# A minibinder at the acidic site of an acetyltransferase

A tryptophan sits at the start of a helix, amid a site otherwise rich in aspartates and glutamates. The target is an acetyltransferase from Rhodobacterales, and its partner is a 71-residue minibinder.

Target sequence: MPQTYQFKRATREDFPLLYGWLSQAAVREFWGDPDRELALIEEEIDGGDCNMHIVWGIADGREAAQPFAFIQDWGPETVDIPHMDDVPTGTRAIDVFLGDAAFLGQGHAKAFVRQYAELLLANGAARVVSDPECRNARSIAMFKGAGFEQGPRRICETGDPVYIMTFKGGDSIAKPQQTPETDKT

Starting binder sequence: GFELIKRIVGTGRSARRGRKHPLEELIEFYEKNKDELSEEDREELREYLDFMEKNFKKVDKDKLNDLKRRV

In silico complex, binder last:
């Protein structure tokens, strides 16, 4: 049984942590220059459509939750995004990276991504998607393990080939339990 | 993909912008940097503007054409 992860909204207090994570070679490979990416996060952090969270969880063999990953969701209809212009209004797309290597290879990413996708659907998303680069085999495998189906290959807004992946596990999975954060809706 | 473009507008893996179209980012970049751009950079910009014209749906065509003429 996977643990329940905490999704804490990113704030400027997280920027040193995020910069360190973004500077790692594995993250840079697909997220690009850490200075530019952090500037983009800062532009959106006070408002806008993109929801950005630090993921907290317990690593194998440890007792306390710690921050270990970044996850965001955004609406394709809010941007000029030609490779996703055919999704329903209210669709949310997910981007994610793990920052702490202690959480690699133990099934954490697919588990919290599934939980996040389920929360988006519970909160009214019409559909949940992702668009990993085709060469990013690790991300593709993770999304499949999280309950996403691989769909068509398309060319994204920066000219790279991606797969459009769609979450299919929401209705066939146990309904999300209400948490203290969701009781106030 | 387009390496210079990714440095200007981001890769799309970080926060996706809902406020400013990538064309506006490119116009601002060009205005600030035009005297320092290599011919290789200009060729990438031209290629990307063609890509944008063909693929993007919410482009201000007058601004796009103006930038294409200037690059």
């Amino acid at each position: 049984m996977p643990q329940t992860y905490q999704f804490k909204r990113a704030t400027r207090e997280d920027f040193p942590l995020l910069y360190g994570w973004l500077s790692q070679a594995a993250v840079r490979e697909f997220w690009g220059d850490p200075d530019r990416e952090l500037a983009l996060i800062e532009e959106e952090i006070d408002g806008g459509d993109c929801n950005m969270h630090i993921v907290w969880g317990i690593a194998d063999g440890r007792e306390a939750a710690q921050p270990f990953a970044f996850i965001q969701d955004w609406g394709p209809e809010t941007v000029d995004i030609p490779h996703m212009d055919d999704v329903p209004t209210g669709t949310r797309a997910i981007d994610v990276f793990l920052g702490d290597a202690a959480f690699l290879g133990q099934g954490h990413a697919k588990a919290f991504v599934r939980q996040y996708a389920e929360l988006l659907l519970a909160n009214g998303a019409a559909r949940v998607v992702s668009d990993p680069e085709c060469r990013n085999a690790r991300s593709i495998a993770m999304f499949k393990g999280a309950g996403f189906e691989q769909g068509p290959r398309r060319i994204c807004e920066t000219g790279d080939p991606v797969y459009i992946m769609t979450f299919k596990g929401g209705d066939s999975i146990a309904k999300p339990q209400q948490t203290p954060e969701t009781d106030k809706t | 993909g387009f390496e210079l473009i990714k440095r200007i507008v981001g890769t799309g893996r970080s926060a996706r912008r809902g406020r400013k179209h990538p064309l506006e980012e490119l116009i601002e970049f060009y205005e600030k940097n035009k005297d320092e751009l290599s011919e290789e950079d200009r060729e990438e910009l031209r290629e990307y503007l063609d890509f944008m014209e063909k693929n993007f749906k919410k482009v201000d065509k007058d601004k796009l054409n103006d930038l294409k003429r200037r690059v």

All structures and effects described here are computed, with each model judged at its binding interface, and none is measured. Each design is compared with its parent, the best design up to that point. Mutations always refer to the binder.

## The arginine-rich loop

A15Q leaves predicted binding about the same. The loop alanine rests against target L40 and E44, with a backbone hydrogen bond to Q72, whereas glutamine lies against target E157. Binder R17 also leaves target L40 for I41 and forms a salt bridge with E37. The exchanges appear to balance, and the starting design remains the parent.

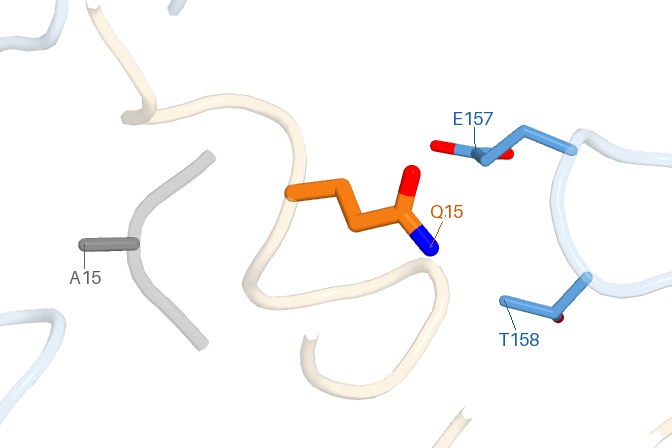
A15Q near target E157 and T158, with the old binder laid onto the new pose, the old side chain gray, the new one orange and target residues blue. Only one of the repeated predictions is pictured each time, with dashes for its possible hydrogen bonds; a bond that most other predictions lack is treated as absent in the text.

G12A is predicted to bind better and becomes the parent. Glycine only grazes target D95 and E157, and alanine only grazes C156, E157 and T158. Binder R16 settles against target E157, and binder R17 reaches E37 and I41, but the same shifts accompany A15Q without benefit. Contacts therefore explain little, though alanine may restrain a flexible loop.

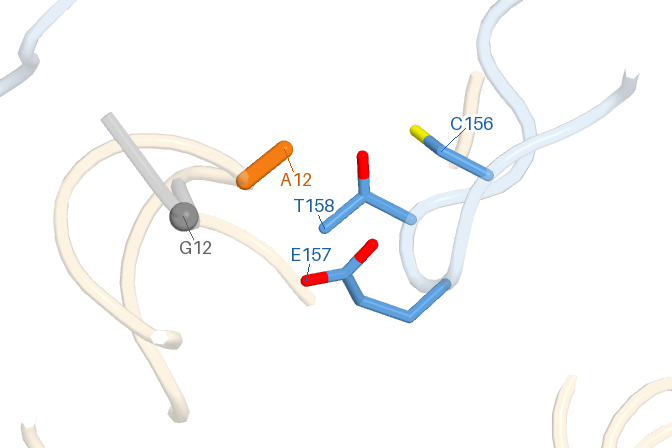
G12A beside target C156, E157 and T158.

## The third helix

F51Q brings a large predicted loss. The phenylalanine covers target I155 and E157, while glutamine merely brushes C156 and G159. A broad nonpolar ring probably shields this patch in a way that a flexible amide cannot.

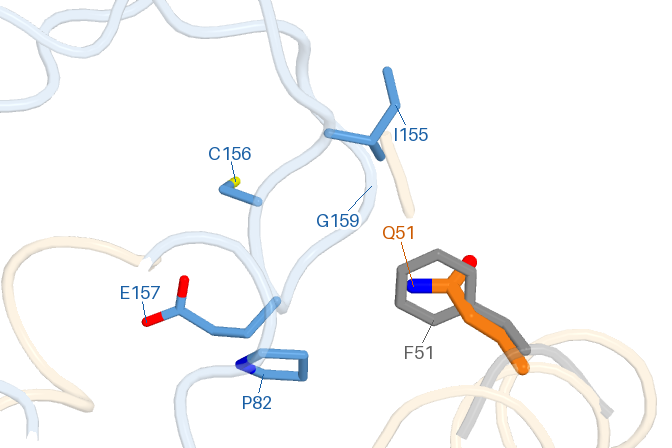
F51Q with target I155, C156, E157 and G159.

## The loops and the amino terminus

G10A/S14E is a much poorer predicted binder. Alanine adds contact with target L40, but glutamate replaces the serine's hydrogen bond to target E37 with a close approach of two negative charges. Binder T11 also loses its hold on target F30 and W31, the site's helical tryptophan. Repulsion and the loss of glycine's flexibility could both contribute.

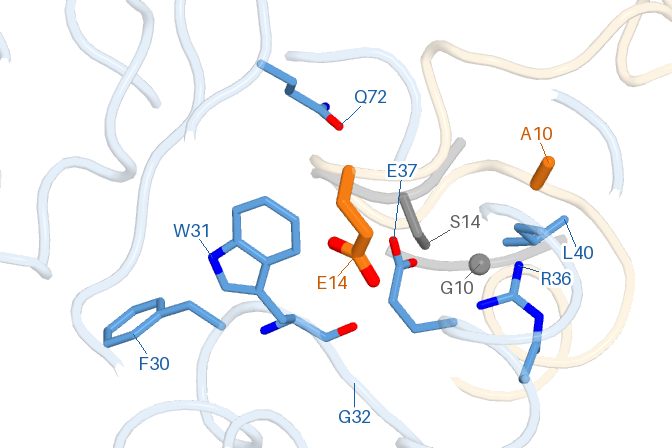
S14E and G10A among target F30, W31, E37 and L40.

R19D/F56V comes out far behind in the prediction. R19 forms a salt bridge with target E44 and a hydrogen bond to the G47 backbone, whereas aspartate faces the like charge of E43. F56 lies across target D80 and E157, but the smaller valine scarcely reaches D80. Backbone bonds from binder G1, F2 and I8 disappear too, and the cost cannot be assigned to either mutation.

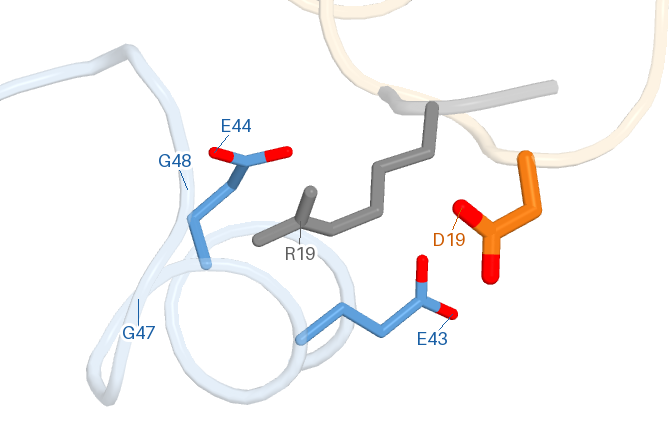
R19D near target E43, E44 and G47.

F2S is predicted to be very harmful. F2 rests on target G159 and shares a backbone hydrogen bond with T158, while serine keeps no stable contact. Serine has the same backbone groups, so the ring probably holds the terminus where that bond can form. Farther along, binder S14 loses its bond to target E37.

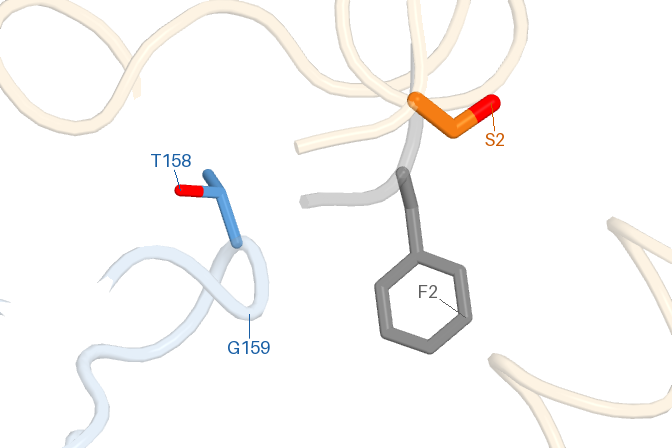
F2S beside target T158 and G159.

## The acidic centre and its margins

R13V/R19K is predicted to bind worse. R13 lies against target W31, forms salt bridges with D95 and D131, and hydrogen bonds to Q72 and the D131 backbone. Valine still touches W31 and D95 but makes none of those polar links. Lysine at 19 keeps the positive charge yet loses the bonds to target E44 and G47. Arginine's broad hydrogen-bonding tip may matter at either position.

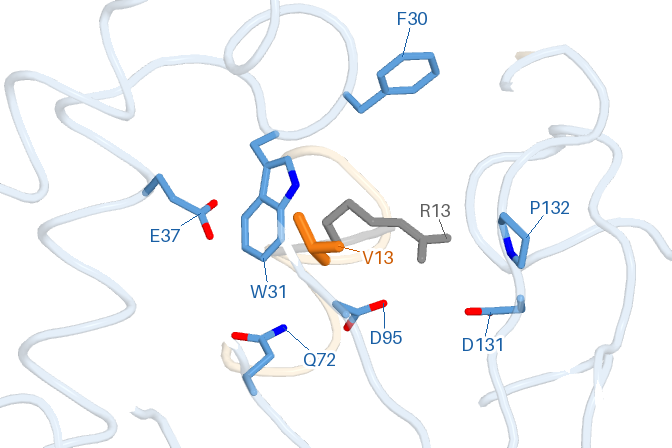
R13V among target W31, Q72, D95 and D131.

A12M is a poorer predicted binder. Unlike alanine, methionine packs firmly against the target, at D131, C156 and V162. Meanwhile, binder R13 loses its packing against target D131, and binder T11 its bond to the F30 backbone. The added bulk seems to gain contacts at its neighbours' expense.

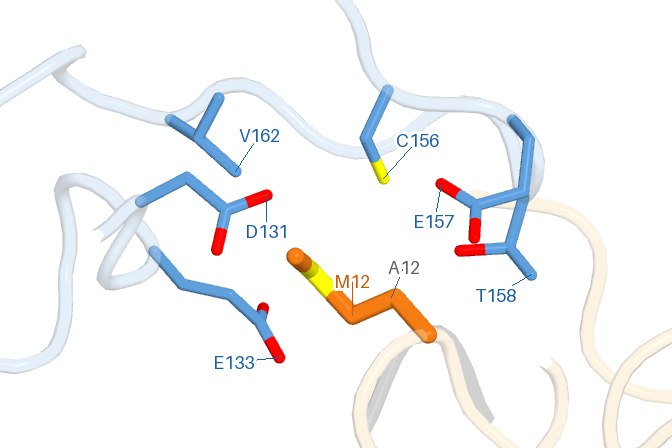
A12M with target D131, C156 and V162.

R17E gives a predicted loss. In the parent, R17 forms a salt bridge with target E37, hydrogen bonds to Q72, and runs along I41, E44, C50 and M52. Glutamate gives up this network and sits near the like charge of E44, which plausibly accounts for the result.

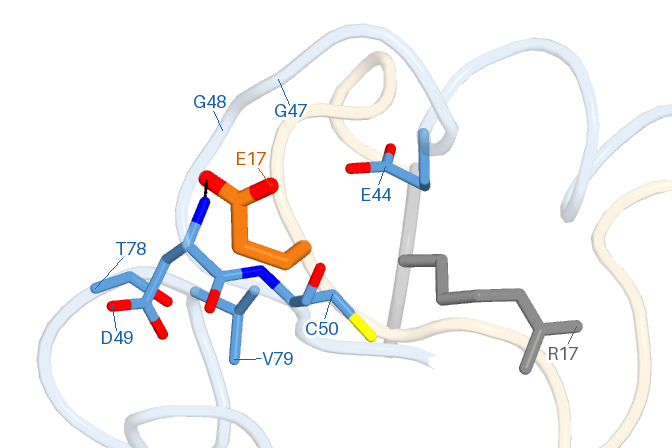
R17E near target E44, D49 and C50.

G10Q/R17T is predicted to bind much worse. Threonine replaces the arginine's network with hydrogen bonds to target E44 and the C50 backbone, plus contacts with D49, W74 and V79. Glutamine meets target L40, and binder T11 again loses F30 and W31. Both designs that replace G10 show this pattern, suggesting that a side chain there displaces the loop, although neither isolates the effect.

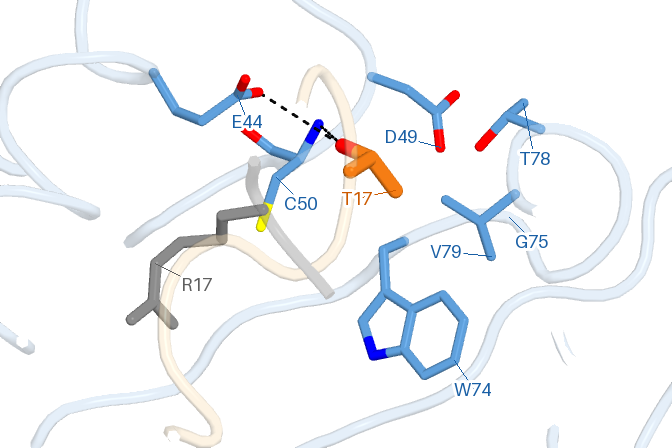
R17T among target E44, D49, C50, W74 and V79.

## The target's aspartate loop and the binder's helices

H21F/K57D produces a large predicted loss. H21 hydrogen bonds to target D80, which a phenylalanine ring cannot do, and the new ring lies against E157 instead. K57 makes a backbone bond to target D80 and a salt bridge with D85, while aspartate has no lasting contact. Together the mutations remove polar partners from both sides of the binder's contact with D80.

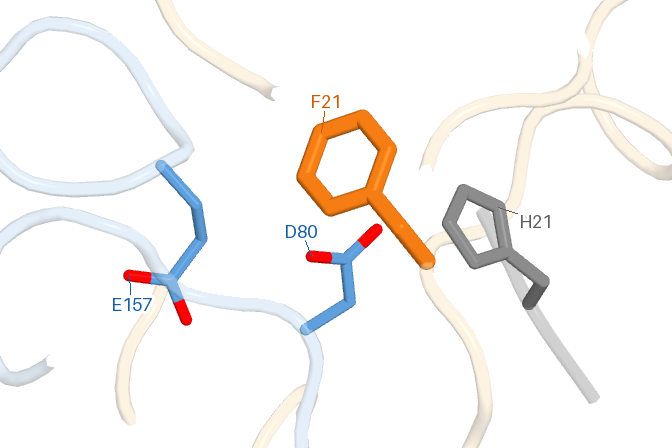
H21F with target D80 and E157.

A12S/K57F comes out behind in the prediction. Serine, like alanine, only skims the target, though binder R13 loses its packing against target D131. Phenylalanine keeps the backbone bond to target D80 and leans on P82 and D85, but cannot form the salt bridge. This pair alone does not show which mutation is costly.

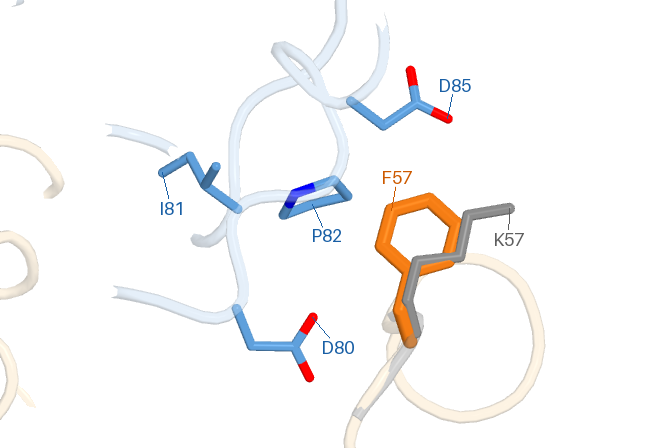
K57F, from A12S/K57F, beside target D80, P82 and D85.

A12G/E25Y makes no appreciable predicted difference, and the parent stays. The restored glycine hardly meets the target. In the second helix, tyrosine trades the glutamate's salt bridge with target R36 for contact with L40 and a hydrogen bond to E43. Since alanine outperforms glycine in the starting background, tyrosine may be offsetting the reversal.

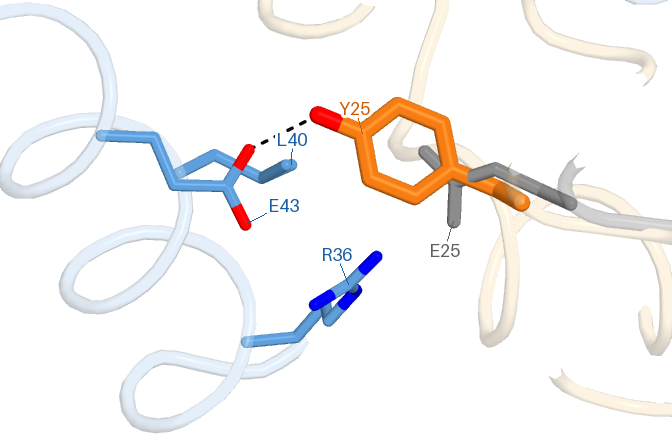
E25Y among target R36, L40 and E43.

A15N/Y48N is a far poorer predicted binder. Asparagine at 15 firms up a faint contact with target E157. In the third helix, Y48 hydrogen bonds to the backbone of that same residue, while the shorter asparagine makes no persistent contact. The tolerance of A15Q points toward position 48 as the cause, but that design has a different parent.

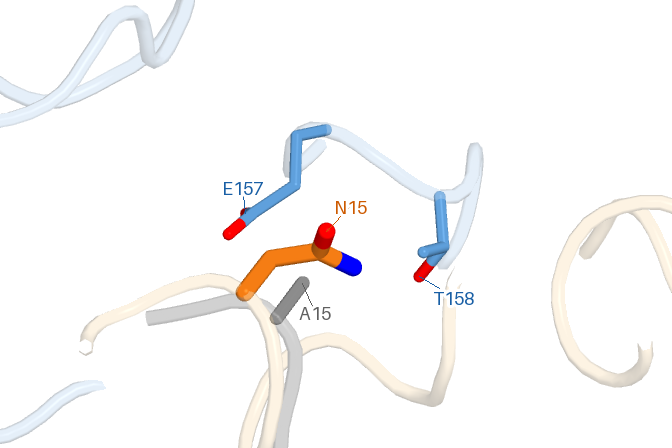
A15N beside target E157 and T158.

K57F on its own is predicted to be harmful. The ring again lies against target P82 and D85, with the backbone bond to D80 intact and the salt bridge gone. Nonpolar contact apparently cannot replace a polar partner for D85, and this mutation could suffice to explain the A12S/K57F result.

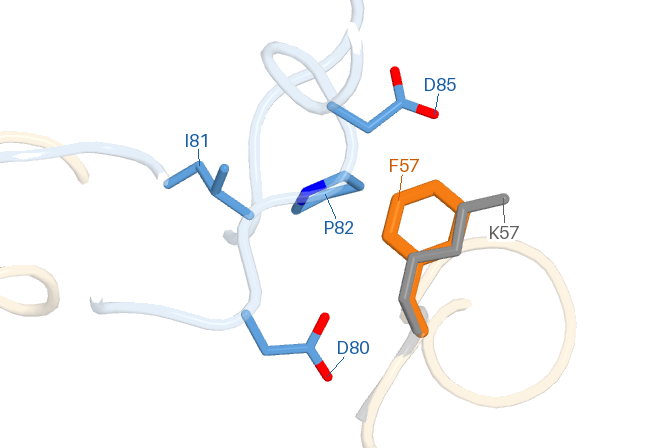
K57F with target D80, P82 and D85.

E25I/K57H comes out ahead in the prediction and becomes the parent. Isoleucine gives up the salt bridge with target R36 and has no stable target contact. Histidine keeps the backbone bond to target D80 and both rests against D85 and hydrogen bonds to it, combining a ring with the polarity that phenylalanine lacks. That is a plausible source of the gain, but neither mutation is tested alone.

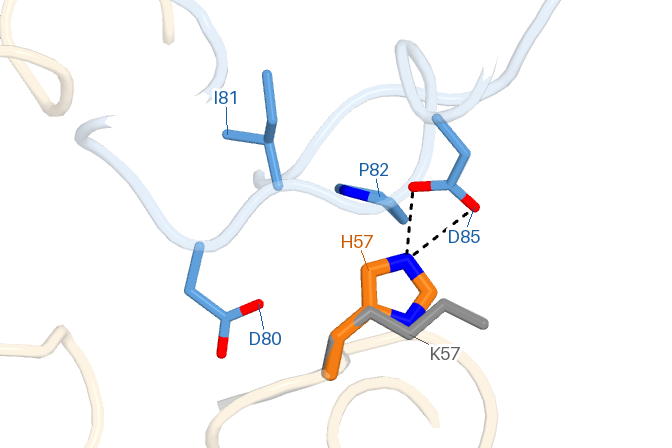
K57H beside target D80, P82 and D85.

## The whole interface

The best design is G12A/E25I/K57H, a better predicted binder than the start, with a confidently modelled interface.

Final binder sequence: GFELIKRIVGTARSARRGRKHPLEILIEFYEKNKDELSEEDREELREYLDFMEKNFHKVDKDKLNDLKRRV

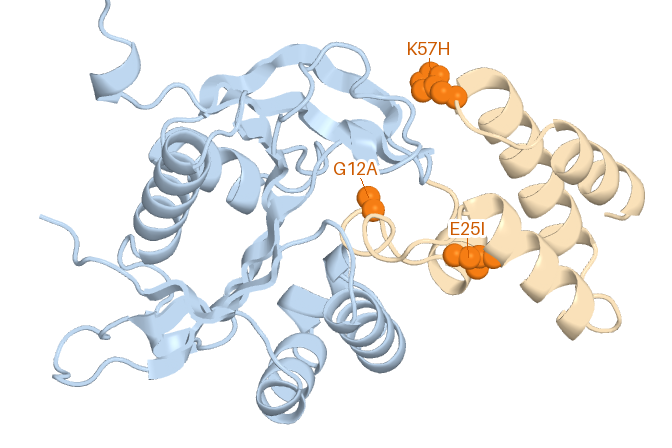
The final complex, with the target pale blue, the binder pale orange and the side chains that differ from the start as orange spheres.

The predictions favor a positively charged loop against the target's acidic centre. Binder R13 and R16 pair with target D95 and D131, R16 also reaches E157, and binder R17 and S14 engage target E37. Binder T11 holds target F30 and W31. The loop fares best with a small alanine at 12, and glycine appears the safer choice at 10.

Around that centre, the models favor aromatic rings at binder positions 2 and 51, against the target's I155–G159 segment. Y48 and F56 seem worth keeping too, although they are changed only in pairs. Target D80 and D85 appear to want hydrogen-bond donors, supplied here by binder H21, H57 and the backbone of 57 and 58. Binder position 25 can do without its salt bridge.

The predictions disfavor acidic side chains facing the target's carboxylates, as in the designs that alter 14, 17, 19 and 57. They also disfavor methionine's bulk at 12, small or polar replacements for the anchoring rings, and a purely nonpolar ring against target D85.